# Mutating an antibody Fv against a bacterial acylphosphatase

Target, a bacterial acylphosphatase: MSRKRLHIYGQVQGVGFRYYMRQRAGSLQLGGWVRNCPDGSVEAVVDGPDEAVESLVAWARGGPSGAGVETVQVKDDASDEALTGFRITSA

Starting Fv: VH: QVQLQQPGTELVNPGASLKMSCKTSGYTFTSYDMHWVKQTPGQGLEWIGAIYMRSGDTSYSQKFKGKATLTTDTSSSTAYMQLSSLTSEDSAVYYCARVENFNLAYWGQGTSVTVSS VL: QIVLTQSPSSLAVSVGEKVTLSCKSSQSLYDGDFERNLLAWYQQKSGRSPKLLLHWATSRASGVPDRFTGSGSGTDFTLTISSVKAEDLAVYYCQQYFNLPFTFGGGTKLEIK

The two are predicted to dock like this:
């Protein structure tokens, strides 16, 4: 089990990034959330089995069709509240 | 012209495996995800899974985990689905479908699979 | 998973009549970020693959005649054919793309008297 925080930079808003991340996270049975940031980036917290978290992170480095992902920063997330399900949140 | 070409009919024996093709043309194969759908009279249309071209990852409906395996061959612009351990319940029409703007906009003509009992 | 229930299961109408087909979802399909309902409608003629008619619940796909209109929001959706033509003989399916697995309604068979 791991919990990671992702910051995703590039042409990543307006391309369905949050939609596809929710789809992928749901199929991997991961908890967490994703949002658009005011600076044009996408931020997510992803929680679950190590292999599933790594799979989602790997997907995020390419992103959906139409995205131009430049950088994905990944770090451990220190929050400890339960994250059941995966949701898109507003900033 | 976006085209998804599937073999029309496959006759197979119970217990065998079948790998069916979806040969694409008219677009950049690696730029769009491919989905697969099963159709039967009793169950209607059922989503099987998807292969995500940018990452190479797959996603499967729970019902089809262990039954279906999705792969691609980029050199031939072809998507594949393998069905394992075939039974009469696998007799159906199977479609490949390409996503555009979040929707299954382009469909193959379907492969009619008959598992002899 | 999200269950879509279509009604009626079949109906027969005369050319020129207005028809309404229902699709009800077990949960809301409204996505606040897209500000859209993530529902599609497909037409399938006998022996053919499904053809996308509508997406975002109300938006016609390219080349779809304007006699086909979609309406509804949240959990209740309707496909309306304002003046049925003989060529509209088909089964009509709704499909949600809000969450995986994608799911389809059971279909409505439209017959022409």
């Amino acid at each position: 089990m791991s919990r990671k925080r992702l910051h995703i930079y590039g042409q990543v808003q307006g391309v369905g990034f949050r939609y596809y991340m929710r789809q992928r996270a749901g199929s991997l049975q991961l908890g967490g959330w994703v949002r658009n940031c005011p600076d044009g980036s996408v931020e997510a917290v992803v929680d679950g089995p190590d292999e599933a978290v790594e799979s989602l992170v790997a997907w995020a480095r390419g992103g959906p069709s139409g995205a131009g992902v430049e950088t994905v920063q990944v770090k451990d997330d220190a929050s400890d509240e339960a994250l059941t399900g995966f949701r898109i949140t507003s900033a | 012209q976006v085209q998804l070409q599937q073999p029309g009919t496959e006759l197979v024996n119970p217990g065998a495996s079948l790998k069916m093709s979806c040969k694409t043309s008219g677009y950049t194969f690696t730029s769009y995800d491919m989905h697969w759908v099963k159709q039967t009279p009793g169950q209607g249309l059922e989503w099987i899974g998807a292969i995500y071209m940018r990452s190479g990852d797959t996603s499967y409906s729970q019902k089809f985990k262990g039954k279906a395996t999705l792969t691609t061959d980029t050199s031939s612009s072809t998507a594949y689905m393998q069905l394992s351990s075939l039974t009469s319940e696998d007799s159906a029409v199977y479609y490949c479908a390409r996503v555009e703007n979040f929707n299954l906009a382009y469909w193959g003509q379907g492969t009619s699979v008959t598992v002899s009992s | 998973q999200i269950v879509l229930t279509q009604s009626p299961s079949s109906l027969a109408v005369s050319v020129g009549e207005k028809v309404t087909l229902s699709c009800k979802s077990s949960q809301s399909l409204y996505d606040g970020d897209f500000e859209r309902n993530l529902l599609a409608w497909y037409q399938q003629k006998s022996g053919r693959s499904p053809k996308l008619l509508l997406h975002w619940a109300t938006s016609r796909a390219s080349g779809v005649p304007d006699r086909f209109t979609g309406s509804g929001s949240g959990t209740d959706f309707t496909l309306t054919i304002s003046s049925v033509k003989a060529e509209d003989l088909a089964v009509y399916y709704c499909q949600q793309y809000f969450n995986l697995p994608f799911t389809f309604g059971g279909g409505t068979k439209l017959e022409i008297k």

The site centres on a target helix carrying R18, Y19, Y20, R22, Q23, R24 and S27. Beside it lie G16, W59, the G62–S65 stretch and the strand residue I88. Binder residues are labelled VH or VL and numbered sequentially along each chain; residues without a chain label belong to the target.

In the starting design, VL D31, VL D33 and VH D57 form salt bridges with R22, R18 and R24, respectively. VH F102, VL F34 and VL L38 surround Y19, CDR-L3 runs along R22 and Q23, and VH R54 hydrogen-bonds to the backbone of P64 and A67.

All structures and binding effects here are model predictions, and experiments might show something different. Each variant is built on the incumbent, the best design so far, and compared with it.

## 1. VH S55Q, VL D33E and VL N99L

Together, these mutations are predicted to be advantageous. In CDR-H2, VH S55 only grazes W59, whereas the longer glutamine packs against it and hydrogen-bonds to the backbone of W59 and G63. In CDR-L1, VL E33 keeps the salt bridge to R18 and the contact with I88, and adds packing on R18. In CDR-L3, VL L99 rests on R22, which the asparagine hardly reached.

The backbone hydrogen bond from VH T58 to R24 is lost. Closer contact at the mutated positions plausibly outweighs this, though no single mutation can be credited. The variant becomes the incumbent.

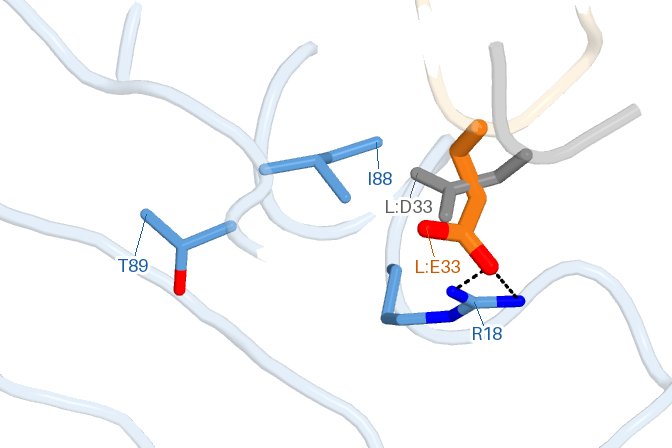
VL D33E beside target R18, I88 and T89, with the old side chain in gray, the new one in orange and target residues in blue. These views use one predicted model apiece and draw its polar contacts as dashes; only those that persist from model to model count as bonds in the text.

## 2. VH Y52D

The model predicts this CDR-H2 mutation to be damaging. VH Y52 packs against R24, while the short aspartate leaves R24 and only brushes W59. The salt bridge between VH D57 and R24 also disappears, although VL E33 gains a hydrogen bond to the Y19 backbone. An acid might seem a natural partner for arginine, but the ring probably supports R24 in a way that aspartate cannot. VH Y52 stays.

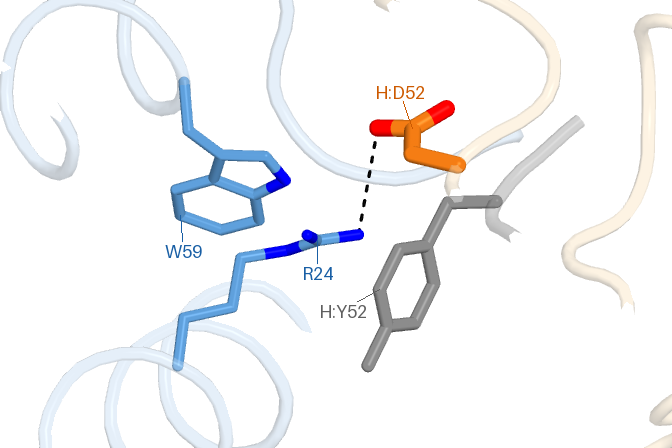
VH Y52D with target R24 and W59.

## 3. VH D33H, VH Y52H and VL Y97F

This combination is predicted to be severely damaging. The model cannot place the Fv with confidence, so only the old contacts can be read. VH D33, in CDR-H1, lies at the fringe of Y20 and S65, and VH Y52 packs on R24. VL Y97, in CDR-L3, bonds through its backbone to Y19 and Q23, which phenylalanine could in principle also do. Disturbing the R24 contact may contribute, but the cause is not isolated. The incumbent is unchanged.

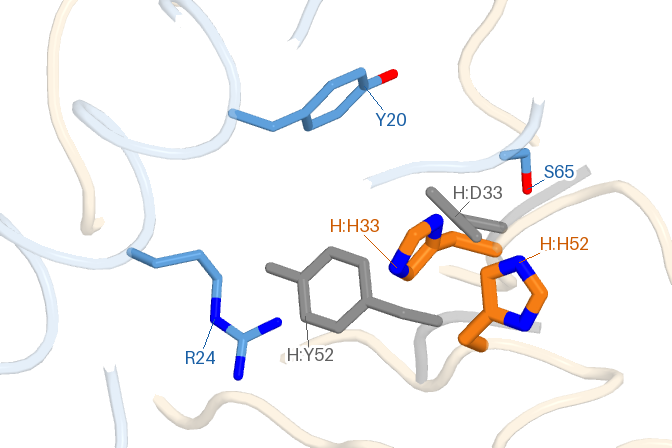
VH D33H and VH Y52H, laid onto the incumbent's pose, with target Y20, R24 and S65.

## 4. VL L99M

Methionine is predicted to be tolerated, with no clear gain or loss. The leucine's packing on R22 gives way to a hydrogen bond from the backbone of VL M99 to Q23. The exchange appears about even, suggesting that this position has some latitude among aliphatic side chains. The incumbent keeps VL L99.

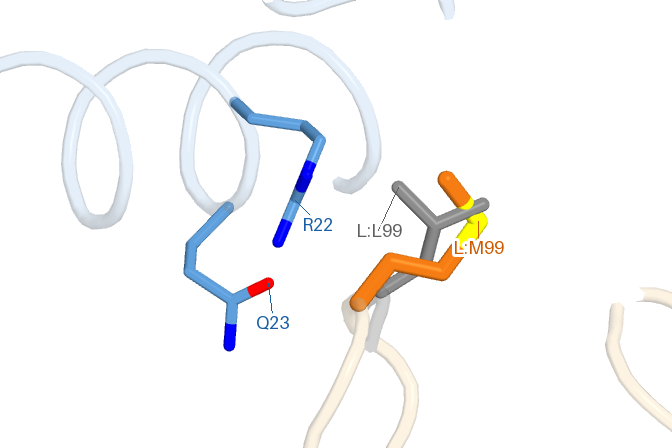
VL L99M with target R22 and Q23.

## 5. VH R54Y, VH Q55Y and VL F34Y

The three tyrosines together are predicted to be damaging. In the incumbent, VH R54 packs on P64 and hydrogen-bonds to the backbone of G62, P64 and A67; tyrosine there holds no lasting contact. VH Y55 packs on W59 and G62 and bonds to the G62 backbone, but gives up the glutamine's bonds to W59 and G63. VL Y34 packs on Y19 as phenylalanine does, and VL Y97 loses its backbone bond to Q23.

A looser hold on the target loop is a likely cause, though the mutations are not separated. None is kept.

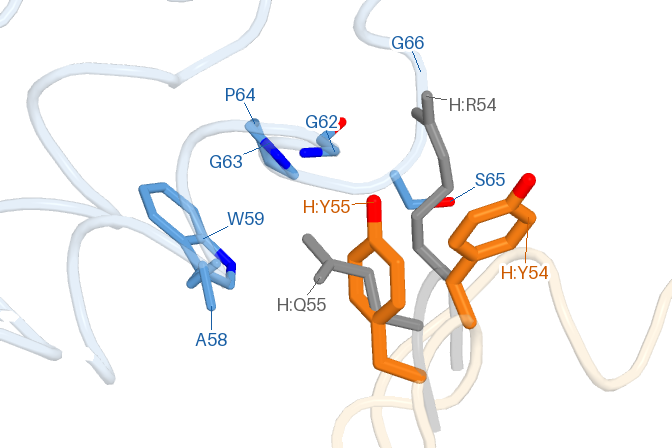
VH Q55Y and VH R54Y with target W59 and the G62–G66 stretch.

## 6. VL L100S

Serine at this CDR-L3 position is predicted to be damaging. Like leucine, it packs on Q23 and bonds to it through the backbone. Nearby, VL F102 gains packing on Q23 while VL Y97 loses its backbone bond to that residue. These contacts explain little, though the smaller, polar side chain may cover the helix less well. Leucine is retained.

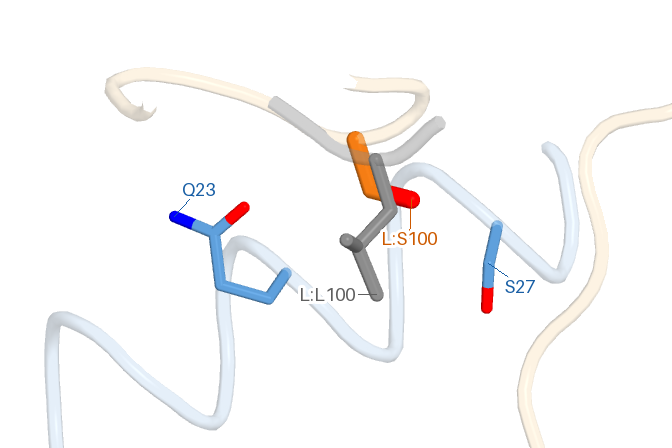
VL L100S with target Q23 and S27.

## 7. VH S31G, VL L99Y and VL F102I

The prediction for this variant is that it is damaging. VH G31, in CDR-H1, forms a backbone hydrogen bond to S65, which the serine only skims. VL Y99 packs on R22 as leucine does. VL I102 keeps the phenylalanine's faint contact with Q23 but not with Y19, and VH S59 gains a hydrogen bond to S27.

The contacts do not account for the result. Changes in loop flexibility or packing within the Fv could be involved. The incumbent stands.

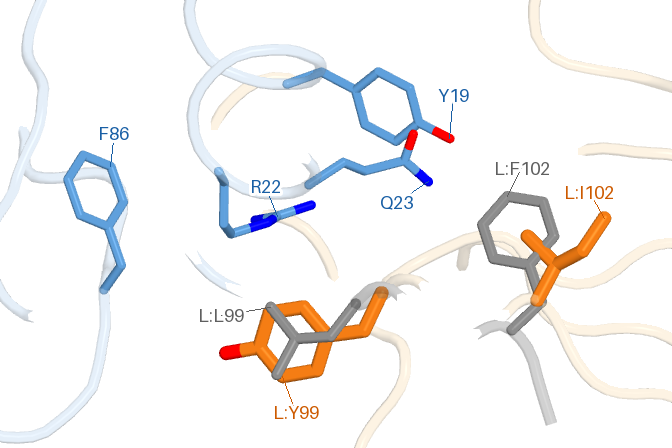
VL L99Y and VL F102I with target Y19, R22, Q23 and F86.

## 8. VH R54K, VH T58P and VH F102Y

This set is predicted to be advantageous. VH K54 preserves the arginine's hydrogen bonds to the backbone of G62, P64 and A67, and its packing shifts from P64 to G62. In CDR-H3, VH Y102 keeps the phenylalanine's contacts with Y19 and Y20 and also reaches G16. Neither threonine nor proline at VH 58 contacts the target consistently, so any effect there is probably indirect, perhaps a stiffening of CDR-H2. The gain belongs to the set, and all three mutations enter the incumbent.

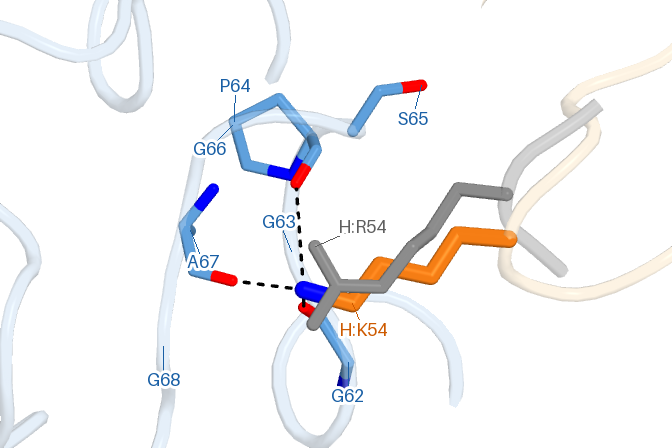
VH R54K with the target stretch from G62 to G68.

## 9. VH Y52R

Arginine here is predicted to be damaging. It abandons the tyrosine's packing on R24, instead lying against W59 and bonding to the G63 backbone. VH Q55 loses its own bonds to W59 and G63, and VH K54 loses its bond to A67. The arginine seems to compete with its neighbours for the same surface. As with aspartate, R24 is left without the ring, and VH Y52 remains.

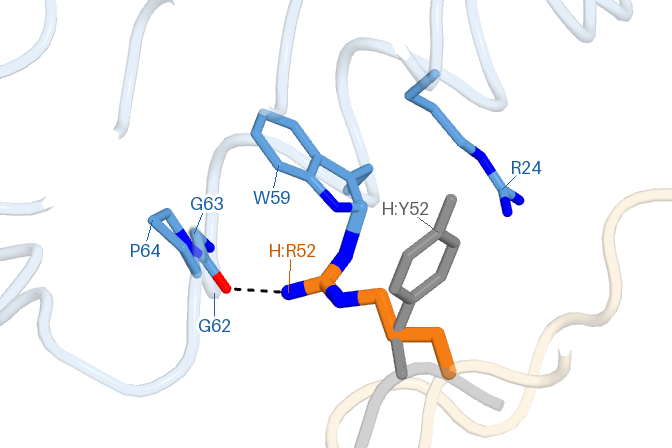
VH Y52R with target R24, W59, G62, G63 and P64.

## 10. VH Y102R

This CDR-H3 mutation is predicted to be damaging. Arginine still packs on Y19 and Y20 but no longer reaches G16. That small change may matter less than the charge, since the mutation brings a positive group to a helix already bearing R18, R22 and R24. The incumbent keeps tyrosine.

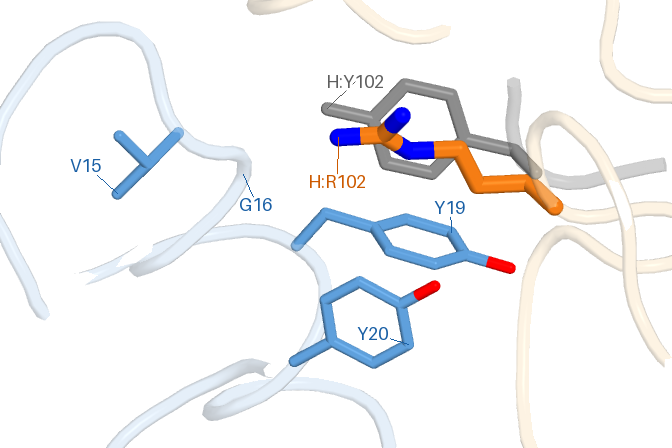
VH Y102R with target V15, G16, Y19 and Y20.

## 11. VH K54H

Histidine is predicted to be advantageous. The lysine's bonds to the backbone of G62, P64 and A67 and its packing on G62 are replaced by packing on P64 and S65. VH Q55 now packs on G62, and VL E33 bonds to the G16 backbone. VH D57 trades its salt bridge with R24 for a backbone hydrogen bond, and VH Y102 loses touch with G16.

The compact ring may fit this loop better, and shedding a positive charge may help against an arginine-rich site. With so many shifts, the cause is uncertain. VH H54 is carried forward.

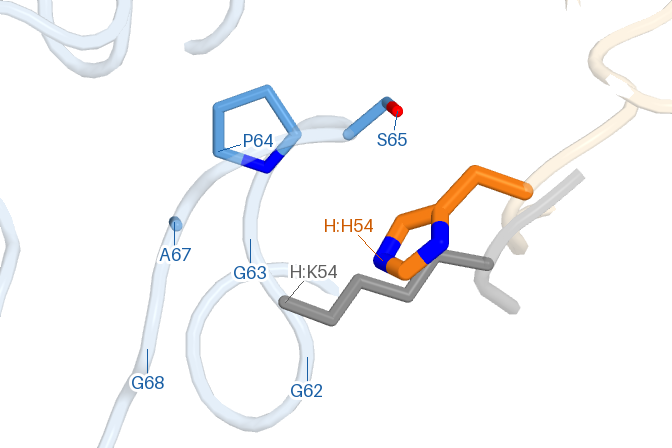
VH K54H with target G62–S65, A67 and G68.

## 12. VH G56S, VL E33V and VL L38Q

These mutations are predicted to be strongly damaging as a group, and no reliable pose emerges. In the incumbent, VL E33 forms a salt bridge with R18, packs on G16 and R18, and bonds to the G16 backbone. Valine can supply neither the charge nor a side-chain hydrogen bond. VL L38Q puts a polar group where leucine meets Y19, and VH G56S adds a side chain at a glycine that just skirts R24 and W59. Any of these could contribute, and all are discarded.

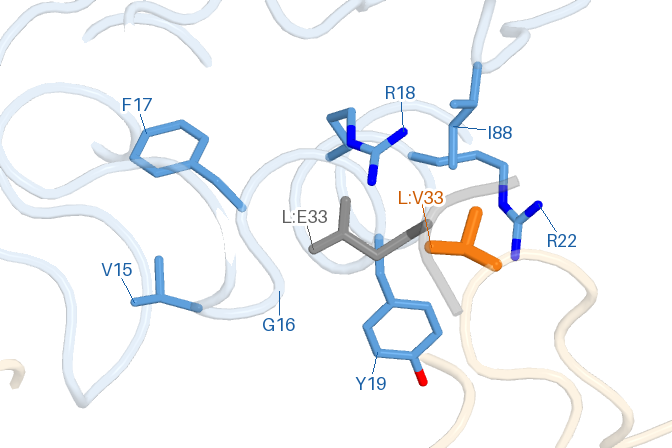
VL E33V with target V15–Y19, R22 and I88.

## 13. VH Y102G, VL E33K and VL L100F

A large damaging effect is predicted, and the model finds no dependable placement for the Fv. Glycine removes the VH side chain that packs on Y19 and Y20. Lysine reverses the charge facing R18, and phenylalanine adds bulk where VL L100 meets Q23 and S27. Removal of the VL E33 acid is shared with variant 12, which is suggestive, but neither variant isolates it. The incumbent is retained.

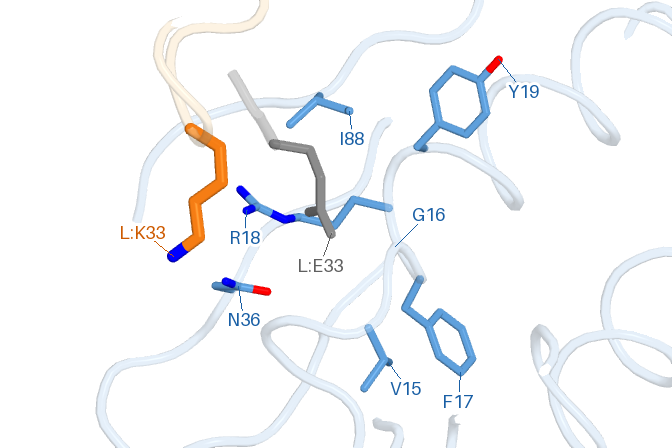
VL E33K, laid onto the incumbent's pose, with target V15–Y19, N36 and I88.

## 14. VH Y102E

Glutamate is predicted to be advantageous. It keeps the tyrosine's packing on Y19 and Y20 and adds a hydrogen bond to Y20. In CDR-L1, VL E33 moves its bond from the G16 backbone to that of F17 and gains packing on Y19, while VL F34 reaches G16.

An aromatic ring is therefore not required at VH 102. The new bond probably helps, and the negative charge may suit the basic helix even without a salt bridge. This variant becomes the incumbent.

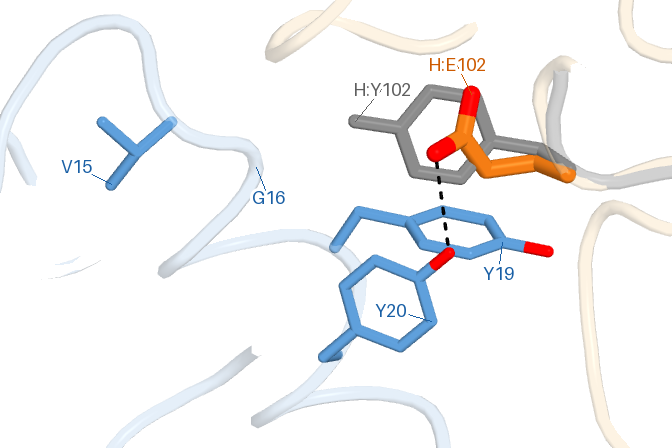
VH Y102E with target V15, G16, Y19 and Y20.

## 15. VH E102R

The charge reversal is predicted to be highly damaging. Arginine packs on Y19 alone, losing both the packing and the hydrogen bond with Y20. VH H54 loses a bond it makes to the G62 backbone in the incumbent, and VL F34 leaves G16. New contacts of VL E33 with the G16 backbone and VL L100 with S27 do not compensate. Together with variant 10, this suggests that positive charge is unwelcome here. VH E102 stays.

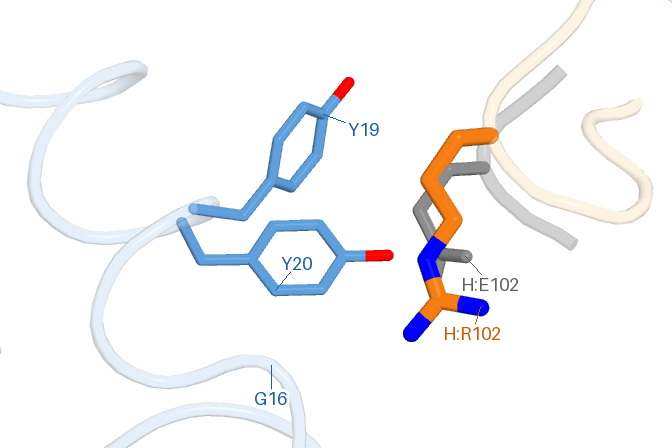
VH E102R with target G16, Y19 and Y20.

## 16. VH H54T

Threonine is predicted to be damaging. Histidine packs on P64 and S65 and bonds to the G62 backbone, whereas threonine keeps only the S65 contact. VL E33 also loses its bond to the F17 backbone. The short, branched side chain probably cannot span the loop as arginine, lysine and histidine do. VH H54 is retained.

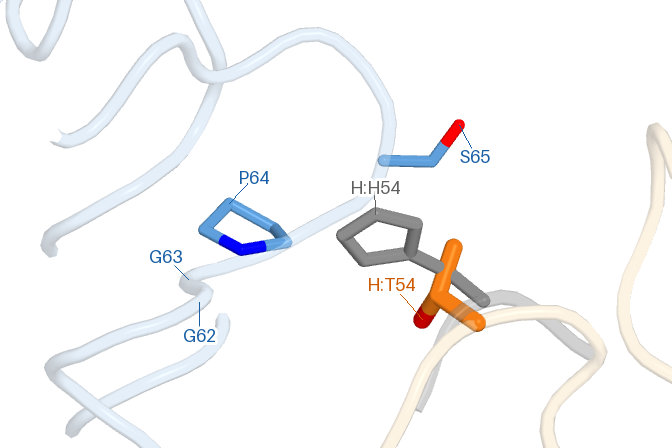
VH H54T with target G62, G63, P64 and S65.

## The final design and what the target wants

Variant 14 is the best overall, with a confidently modelled interface and a large predicted advantage over the start. It carries VH R54H, S55Q, T58P and F102E, plus VL D33E and N99L.

Final Fv: VH: QVQLQQPGTELVNPGASLKMSCKTSGYTFTSYDMHWVKQTPGQGLEWIGAIYMHQGDPSYSQKFKGKATLTTDTSSSTAYMQLSSLTSEDSAVYYCARVENENLAYWGQGTSVTVSS VL: QIVLTQSPSSLAVSVGEKVTLSCKSSQSLYDGEFERNLLAWYQQKSGRSPKLLLHWATSRASGVPDRFTGSGSGTDFTLTISSVKAEDLAVYYCQQYFLLPFTFGGGTKLEIK

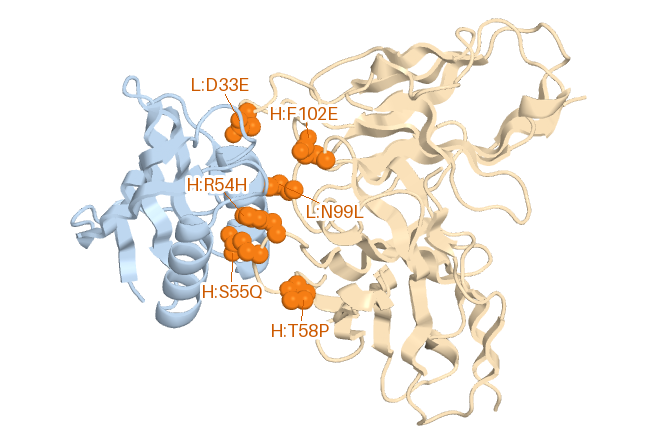
The final complex, with the target in pale blue, the binder in pale orange and side chains that differ from the start as orange spheres.

The predictions favor acids along the target's basic helix: VL E33 at R18, VL D31 at R22, and VH E102 against Y19 and Y20. They retain nonpolar cover from VL F34 and VL L38 on Y19, VL F98 and VL L99 on R22, and VL L100 on Q23, with the CDR-L3 backbone hydrogen-bonding along the helix. Methionine serves about as well at VL 99. In CDR-H2, they favor tyrosine at VH 52 to pack on R24, histidine at VH 54 to span G62, P64 and S65, and glutamine at VH 55 to engage W59 and the nearby backbone.

Single mutations support the choices at VH 52, VH 54, VH 102 and VL 100 most directly; the rest come mainly from combined mutations or modelled contacts. The predictions argue against aspartate or arginine at VH 52, threonine at VH 54, arginine at VH 102, serine at VL 100 and, less certainly, removing the acid at VL 33.